Substitutions in a minibinder against a bacterial SRPBCC family protein

The target is a bacterial SRPBCC family protein, with the sequence: MADTVSESVKINATPEEVMAVIANLEDYPNWGGGFTGVEIVSTHDDGAAKDVAFSIATPMGKDTYEISYIWTGNDGVSWTLNNDEDGKPKSSMMKKLAGSYTLEAEGSGTKVTYELEIDPKIPMMGFMKKKAAATIVDQALNGLKKRVES

The starting minibinder is: PTKEEVKKLMESILDYAKKNDLNYEKVKKLFDKYIKKLKKVNSEEELDELLDELTKFLIPVYPP

All structures here, and all gains, losses and neutral effects, are computational estimates rather than measurements.

In silico, p.Tyr16Met + p.Val61Thr should not alter affinity for the target. Neither this mutant nor the starting design docks reliably, so the changes in the binder's first helix and C-terminal loop cannot be read structurally. The starting design remains the parent sequence, the best so far, on which each mutant is built.

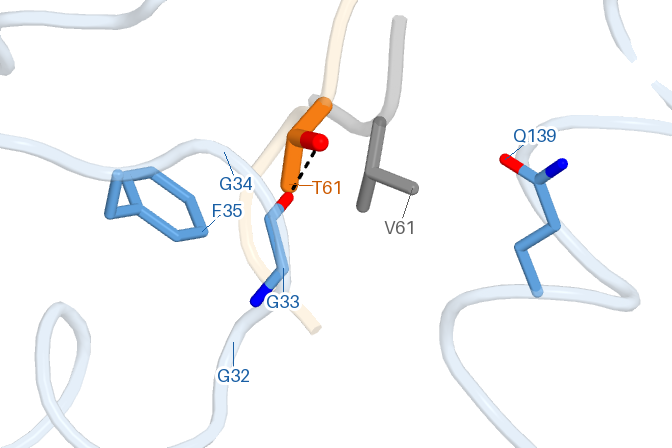
Binder p.Val61Thr near target Gly34 and Phe35, with the old side chain gray, the new one orange and the target's residues blue. In every panel, a dashed line is a polar contact in that particular model; a bond that most other predictions lack is treated as absent in the text.

The p.Lys56Arg variant is predicted to bind as well as the parent sequence. Helix 3 keeps its positive charge, and the binding mode stays unresolved.

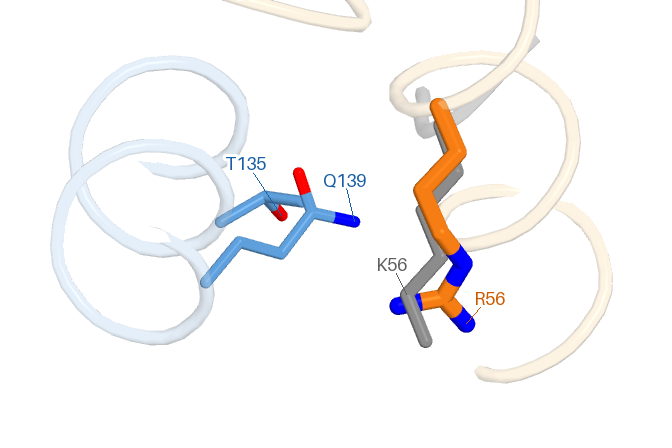
Binder p.Lys56Arg with target Thr135 and Gln139.

Modelled with the target, p.Val61Pro seems no different as a binder. The proline, which restricts the loop's backbone, can now be placed against target Gly33, Gly34 and Ile56, but that brings no evident advantage.

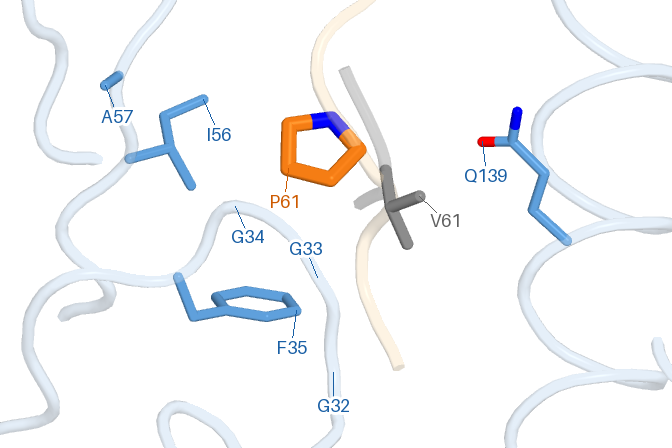
Binder p.Val61Pro with target Gly33, Gly34 and Ile56.

In silico, p.Ile13Leu + p.Lys26Glu should leave affinity unchanged. An isomer swap in helix 1 and a charge reversal in helix 2 yield no dependable complex to interpret.

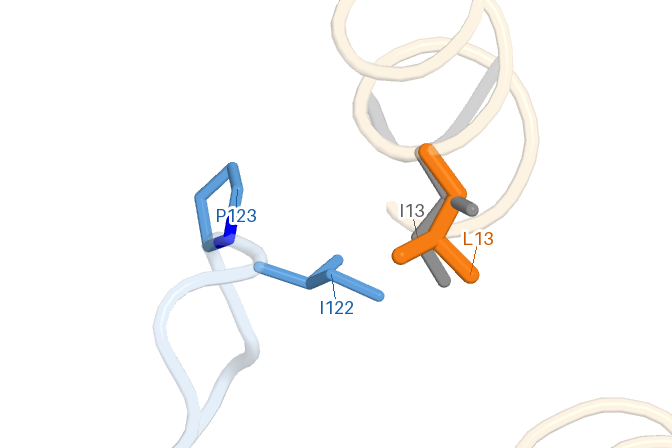
Binder p.Ile13Leu with target Ile122 and Pro123.

The p.Val61Pro + p.Pro64Gln mutant is expected to match the parent sequence. Pro61 sits as it did on its own, and the terminal Gln64 lies against target Tyr28 and Tyr101, apparently to little effect.

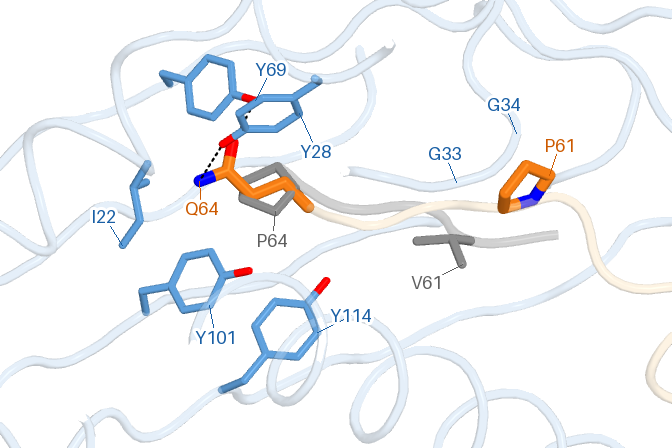
Binder p.Val61Pro + p.Pro64Gln with target Tyr28, Gly33, Gly34 and Tyr101.

In the modelled complex, p.Leu22Glu + p.Pro63Phe looks neither stronger nor weaker. Glu22, in the loop after helix 1, finds no lasting partner. Phe63 settles among target Tyr65, Met94, Leu97 and Ile136, a sensible home for a ring, yet the pair gains nothing and is left behind.

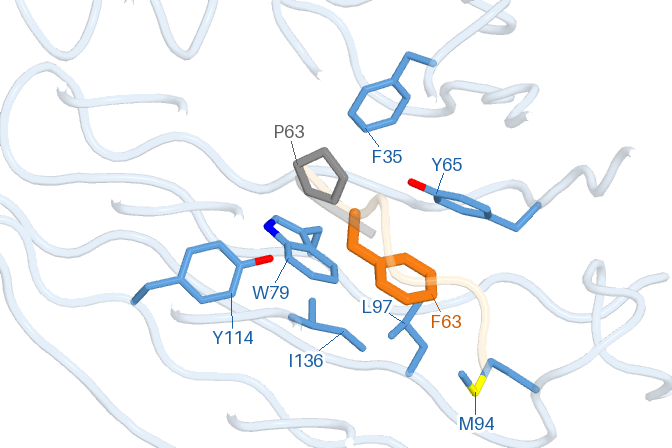
Binder p.Pro63Phe with target Tyr65, Met94, Leu97 and Ile136.

In silico, p.Tyr16Phe should raise affinity for the target. Where the parent sequence has no reliable placement, Phe16 in helix 1 rests on the target loop at Lys121, Ile122 and Pro123. Only a hydroxyl has gone, so I infer that this largely nonpolar patch prefers a plain ring. The earlier mutant containing Met16 shows no such gain, suggesting that shape matters too. This becomes the parent sequence.

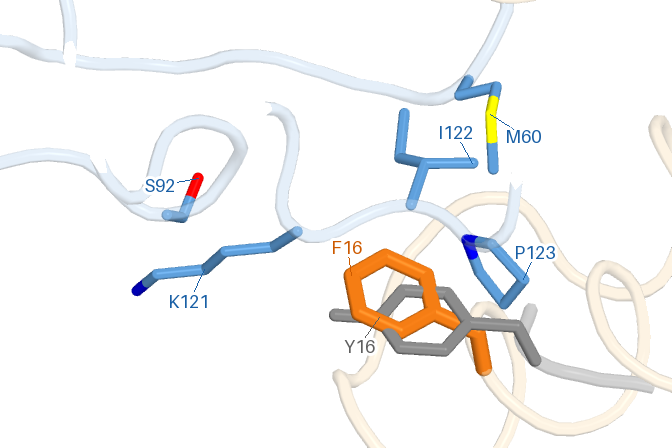
Binder p.Tyr16Phe with target Lys121, Ile122 and Pro123.

The p.Ser12Val + p.Asn23Phe variant is a predicted equal of the parent sequence. Val12 touches target Pro123 just as serine does. In the binder's loop, Phe23 covers target Met60 and Gly61 but loses Asn23's main-chain hydrogen bond to Met60, so packing and bonding may offset each other.

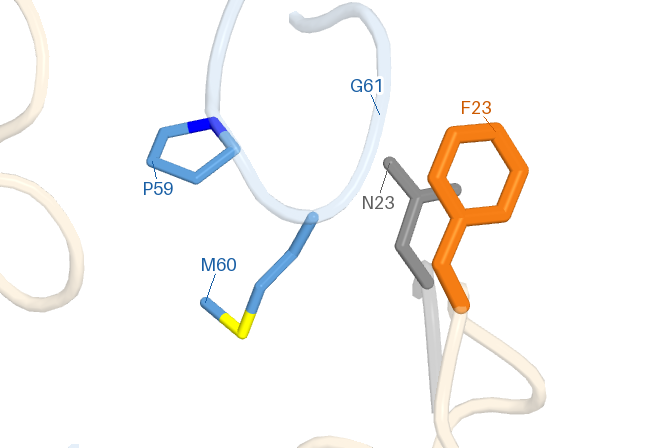
Binder p.Asn23Phe with target Pro59, Met60 and Gly61.

Modelled with the target, p.Ser12Asn + p.Ile59Phe appears to bind more strongly. Asn12 stays against target Pro123 and adds a hydrogen bond to its backbone. Just past helix 3, Ile59 reaches only target Ala132 and Ile136, whereas Phe59 also meets Met93, Met94, Pro120 and Met124. Flexible methionines mould well around an aromatic ring, so better filling of this pocket is plausible, though the hydrogen bond could contribute as well. Both substitutions are kept.

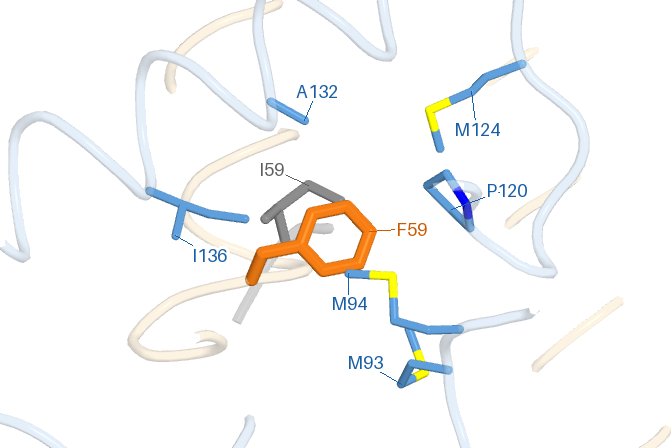
Binder p.Ile59Phe with target Met93, Met94, Pro120, Met124, Ala132 and Ile136.

In silico, p.Ile13Thr + p.Leu58Ile should increase affinity. Thr13 retains the contact with target Ile122 and adds Met60. In helix 3, Leu58 leans on target Ile122, while Ile58 only grazes it and Met93. A few contacts elsewhere disappear, so the interface does not readily explain the gain. The pair joins the parent sequence.

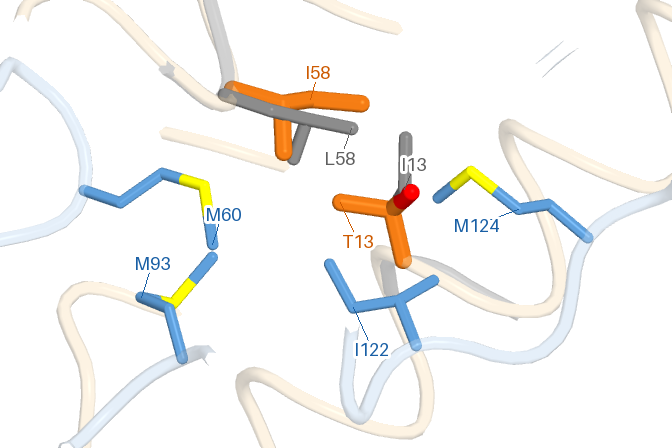
Binder p.Ile13Thr + p.Leu58Ile with target Met60, Met93 and Ile122.

The p.Lys56Arg + p.Pro63Ser mutant is predicted to bind better than the parent sequence. Arg56 keeps target Thr135 but gives up Gln139. Pro63 lies against target Tyr65, Ile67 and Trp79, with a backbone hydrogen bond to Tyr114. Ser63 instead hydrogen-bonds to Trp79 and Tyr114, bonds through its backbone to Tyr65, and touches Leu97 and Leu116. Binder Val61 gains a backbone bond to Tyr65 too.

A small hydroxyl seems well suited to the polar groups on these aromatic side chains. Arg56 alone was neutral, but in a poorly docked background, so the credit cannot be firmly divided. Both are carried forward.

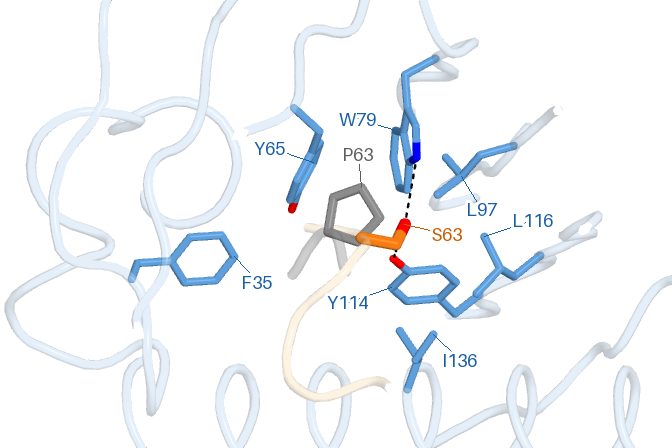
Binder p.Pro63Ser with target Tyr65, Trp79, Leu97, Tyr114 and Leu116.

In the modelled complex, p.Phe16Trp + p.Pro64Tyr is seemingly a much weaker binder. Trp16 holds target Lys121 and Ile122 but loses Met93. Pro64 nestles among target Phe54, Tyr65, Ile67 and Trp79, its backbone bonded to Tyr101; Tyr64 abandons all of these for Tyr28 and Trp31. Binder Val61 also loses its bond to Tyr65. Either larger ring could be at fault, and the parent sequence stands.

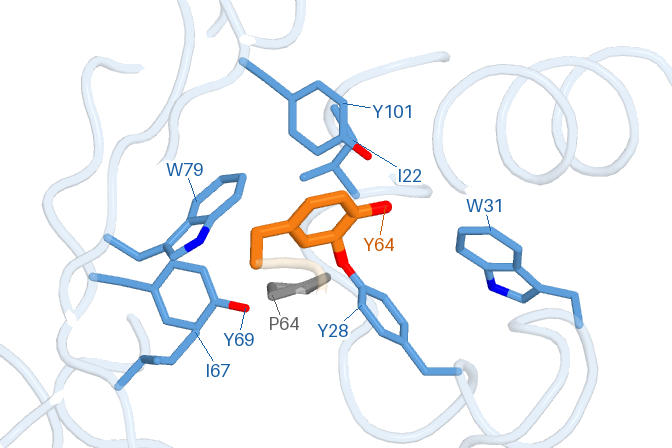
Binder p.Pro64Tyr with target Tyr28, Trp31, Ile67, Trp79 and Tyr101.

In silico, p.Thr13Tyr + p.Pro64Tyr should lower affinity sharply. Tyr13 adds target Pro59 to the threonine's contacts. Tyr64 again leaves the proline's pocket, lying against target Tyr28, Trp31, Phe35 and Ala140 and bonding to the backbones of Gly32 and Gln139. The salt bridge from binder Asp48 to target Lys131 also goes. Tyr64 is common to both steep losses, which suggests it is too bulky here, although it is never tested alone. This mutant is discarded.

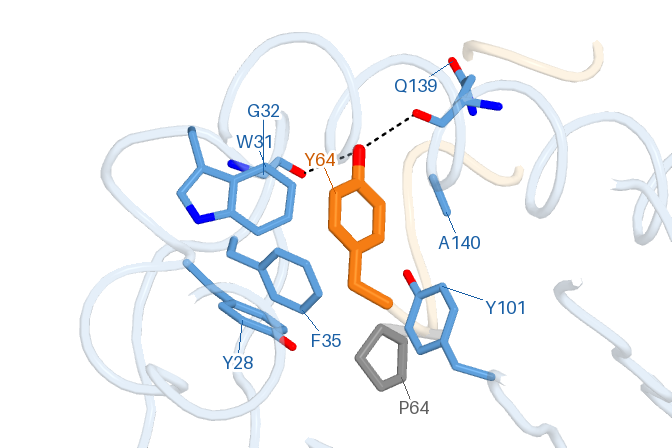
Binder p.Pro64Tyr with target Tyr28, Trp31, Gly32, Phe35, Gln139 and Ala140.

The p.Glu5Gln + p.Thr55Ile variant is expected to outperform the parent sequence. Gln5, in helix 1, sheds a charge and keeps target Met125 while releasing Phe127. In helix 3, Ile55 gives up the threonine's hydrogen bond to target Thr135, retains Lys131 and Ala132, and reaches Met128. This face of the target helix may favor nonpolar packing over that bond, though removing a charge beside Met125 could also help. Both substitutions are retained.

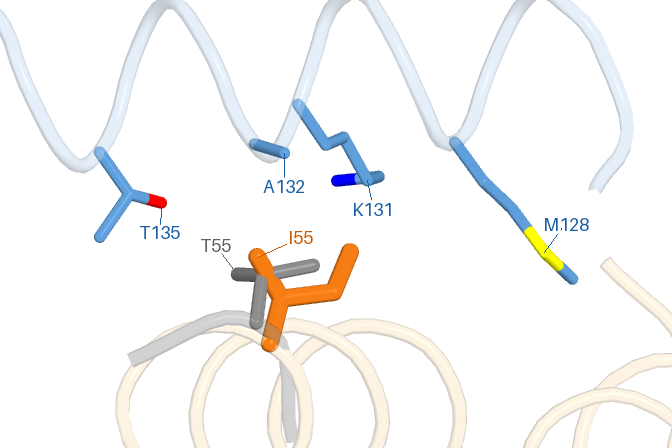
Binder p.Thr55Ile with target Met128, Lys131, Ala132 and Thr135.

Modelled with the target, p.Glu49Arg + p.Phe57Tyr appears to bind no differently. Both lie in helix 3, where position 49 has no consistent target partner with either charge, and either ring at 57 rests on target Pro59.

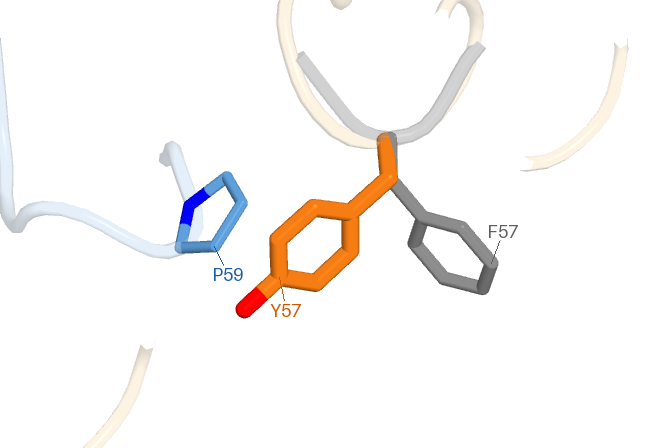
Binder p.Phe57Tyr with target Pro59.

In silico, p.Phe57Tyr alone should not change affinity. The ring still meets target Pro59 and the hydroxyl finds no bonding partner on the target, so this site seems indifferent to it.

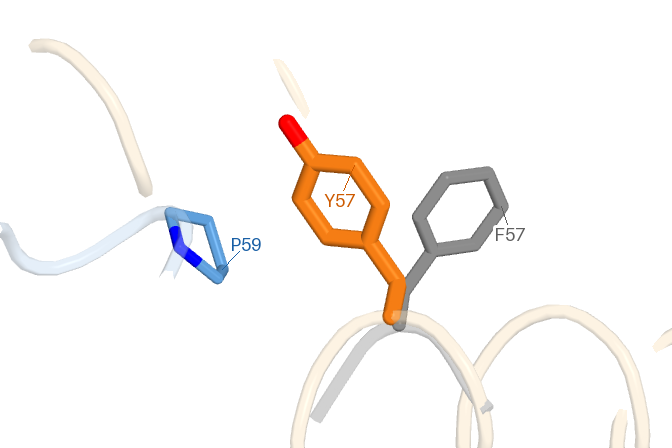
Binder p.Phe57Tyr on its own, beside target Pro59.

The p.Leu9Met + p.Val61Leu mutant is predicted to be on a par with the parent sequence. Met9, in helix 1, keeps target Met128 but loses Met124. Leu61 reproduces the valine's contacts with target Gly34, Phe35 and Ile56 and its backbone bond to Tyr65, which needs no particular side chain. Binder Asn23 loses its bond to target Met60 without evident net cost.

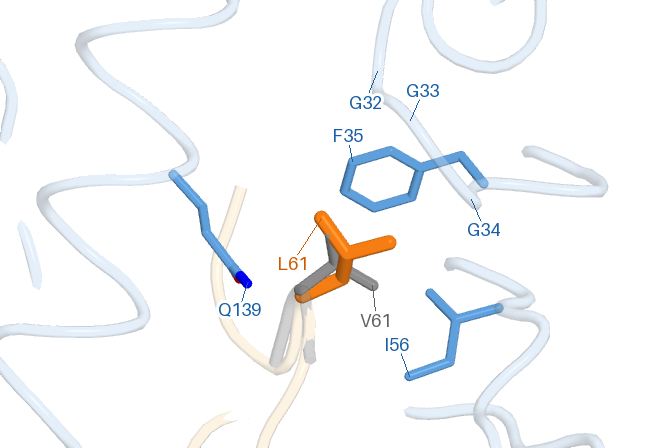
Binder p.Val61Leu with target Gly34, Phe35 and Ile56.

In the modelled complex, p.Asp48Glu + p.Pro64Gln seems an equally good binder and is not adopted. Glu48, in helix 3, preserves the salt bridge to target Lys131. Gln64 trades the proline's aromatic pocket and backbone bond for packing against target Tyr28 and Tyr101. Leaving that pocket is therefore unlikely to explain the Tyr64 results by itself; a flexible glutamine may be accommodated where a large rigid ring is not.

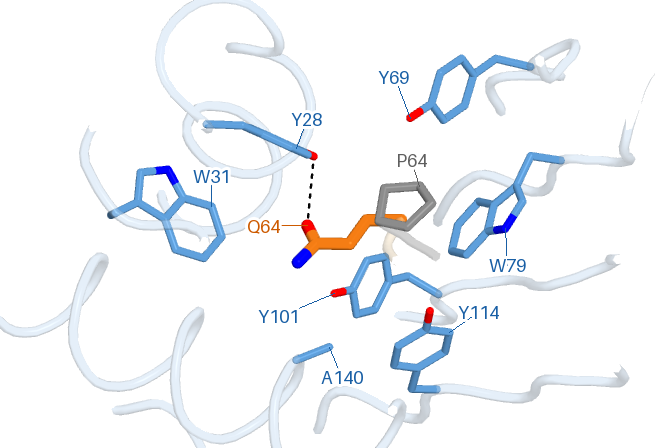
Binder p.Pro64Gln with target Tyr28, Tyr69, Trp79 and Tyr101.

The best design overall carries p.Glu5Gln + p.Ser12Asn + p.Ile13Thr + p.Tyr16Phe + p.Thr55Ile + p.Lys56Arg + p.Leu58Ile + p.Ile59Phe + p.Pro63Ser. It is predicted to bind far better than the starting design, with a confidently modelled interface.

Its sequence is: PTKEQVKKLMENTLDFAKKNDLNYEKVKKLFDKYIKKLKKVNSEEELDELLDELIRFIFPVYSP

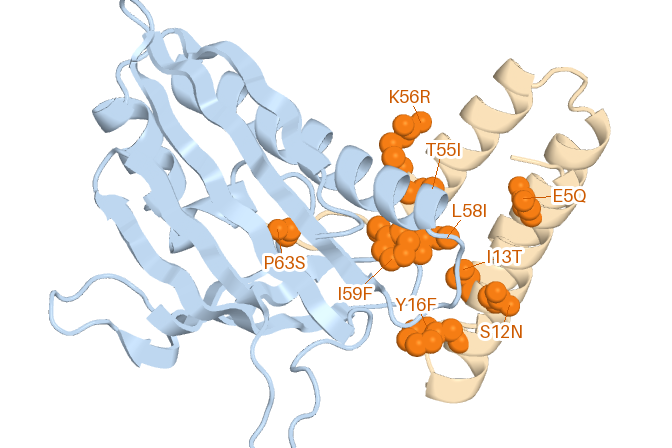
The final complex, with the target pale blue, the binder pale orange and side chains that differ from the start as orange spheres.

The predictions favor a binder that covers the target's methionine-rich surface and lays its C-terminal tail among the aromatic residues of the target's strands. In helix 1, they favor a plain phenyl ring at 16 against target Met93, Lys121 and Ile122, with Asn12 bonding to the backbone of Pro123 and a small threonine at 13. Helix 3 offers an aliphatic side chain at 55 to target Met128 and Ala132, and acids at 48 and 52 to Lys131. Binder Phe59 fills the pocket between target Met93, Met94, Met124 and Ile136.

In the tail, the models favor valine or leucine at 61, bonded through its backbone to target Tyr65, and a small hydroxyl at 63 for target Trp79 and Tyr114. Binder Tyr62, never varied, hydrogen-bonds to target Asp63. Apart from Phe16, the favored substitutions arrived in pairs, so their individual worth is inferred. Binder positions 49 and 57 tolerate the changes tried, and 64 accepts proline or glutamine. The main thing to avoid is tyrosine at 64, with caution also about the larger rings that accompanied it at 13 and 16.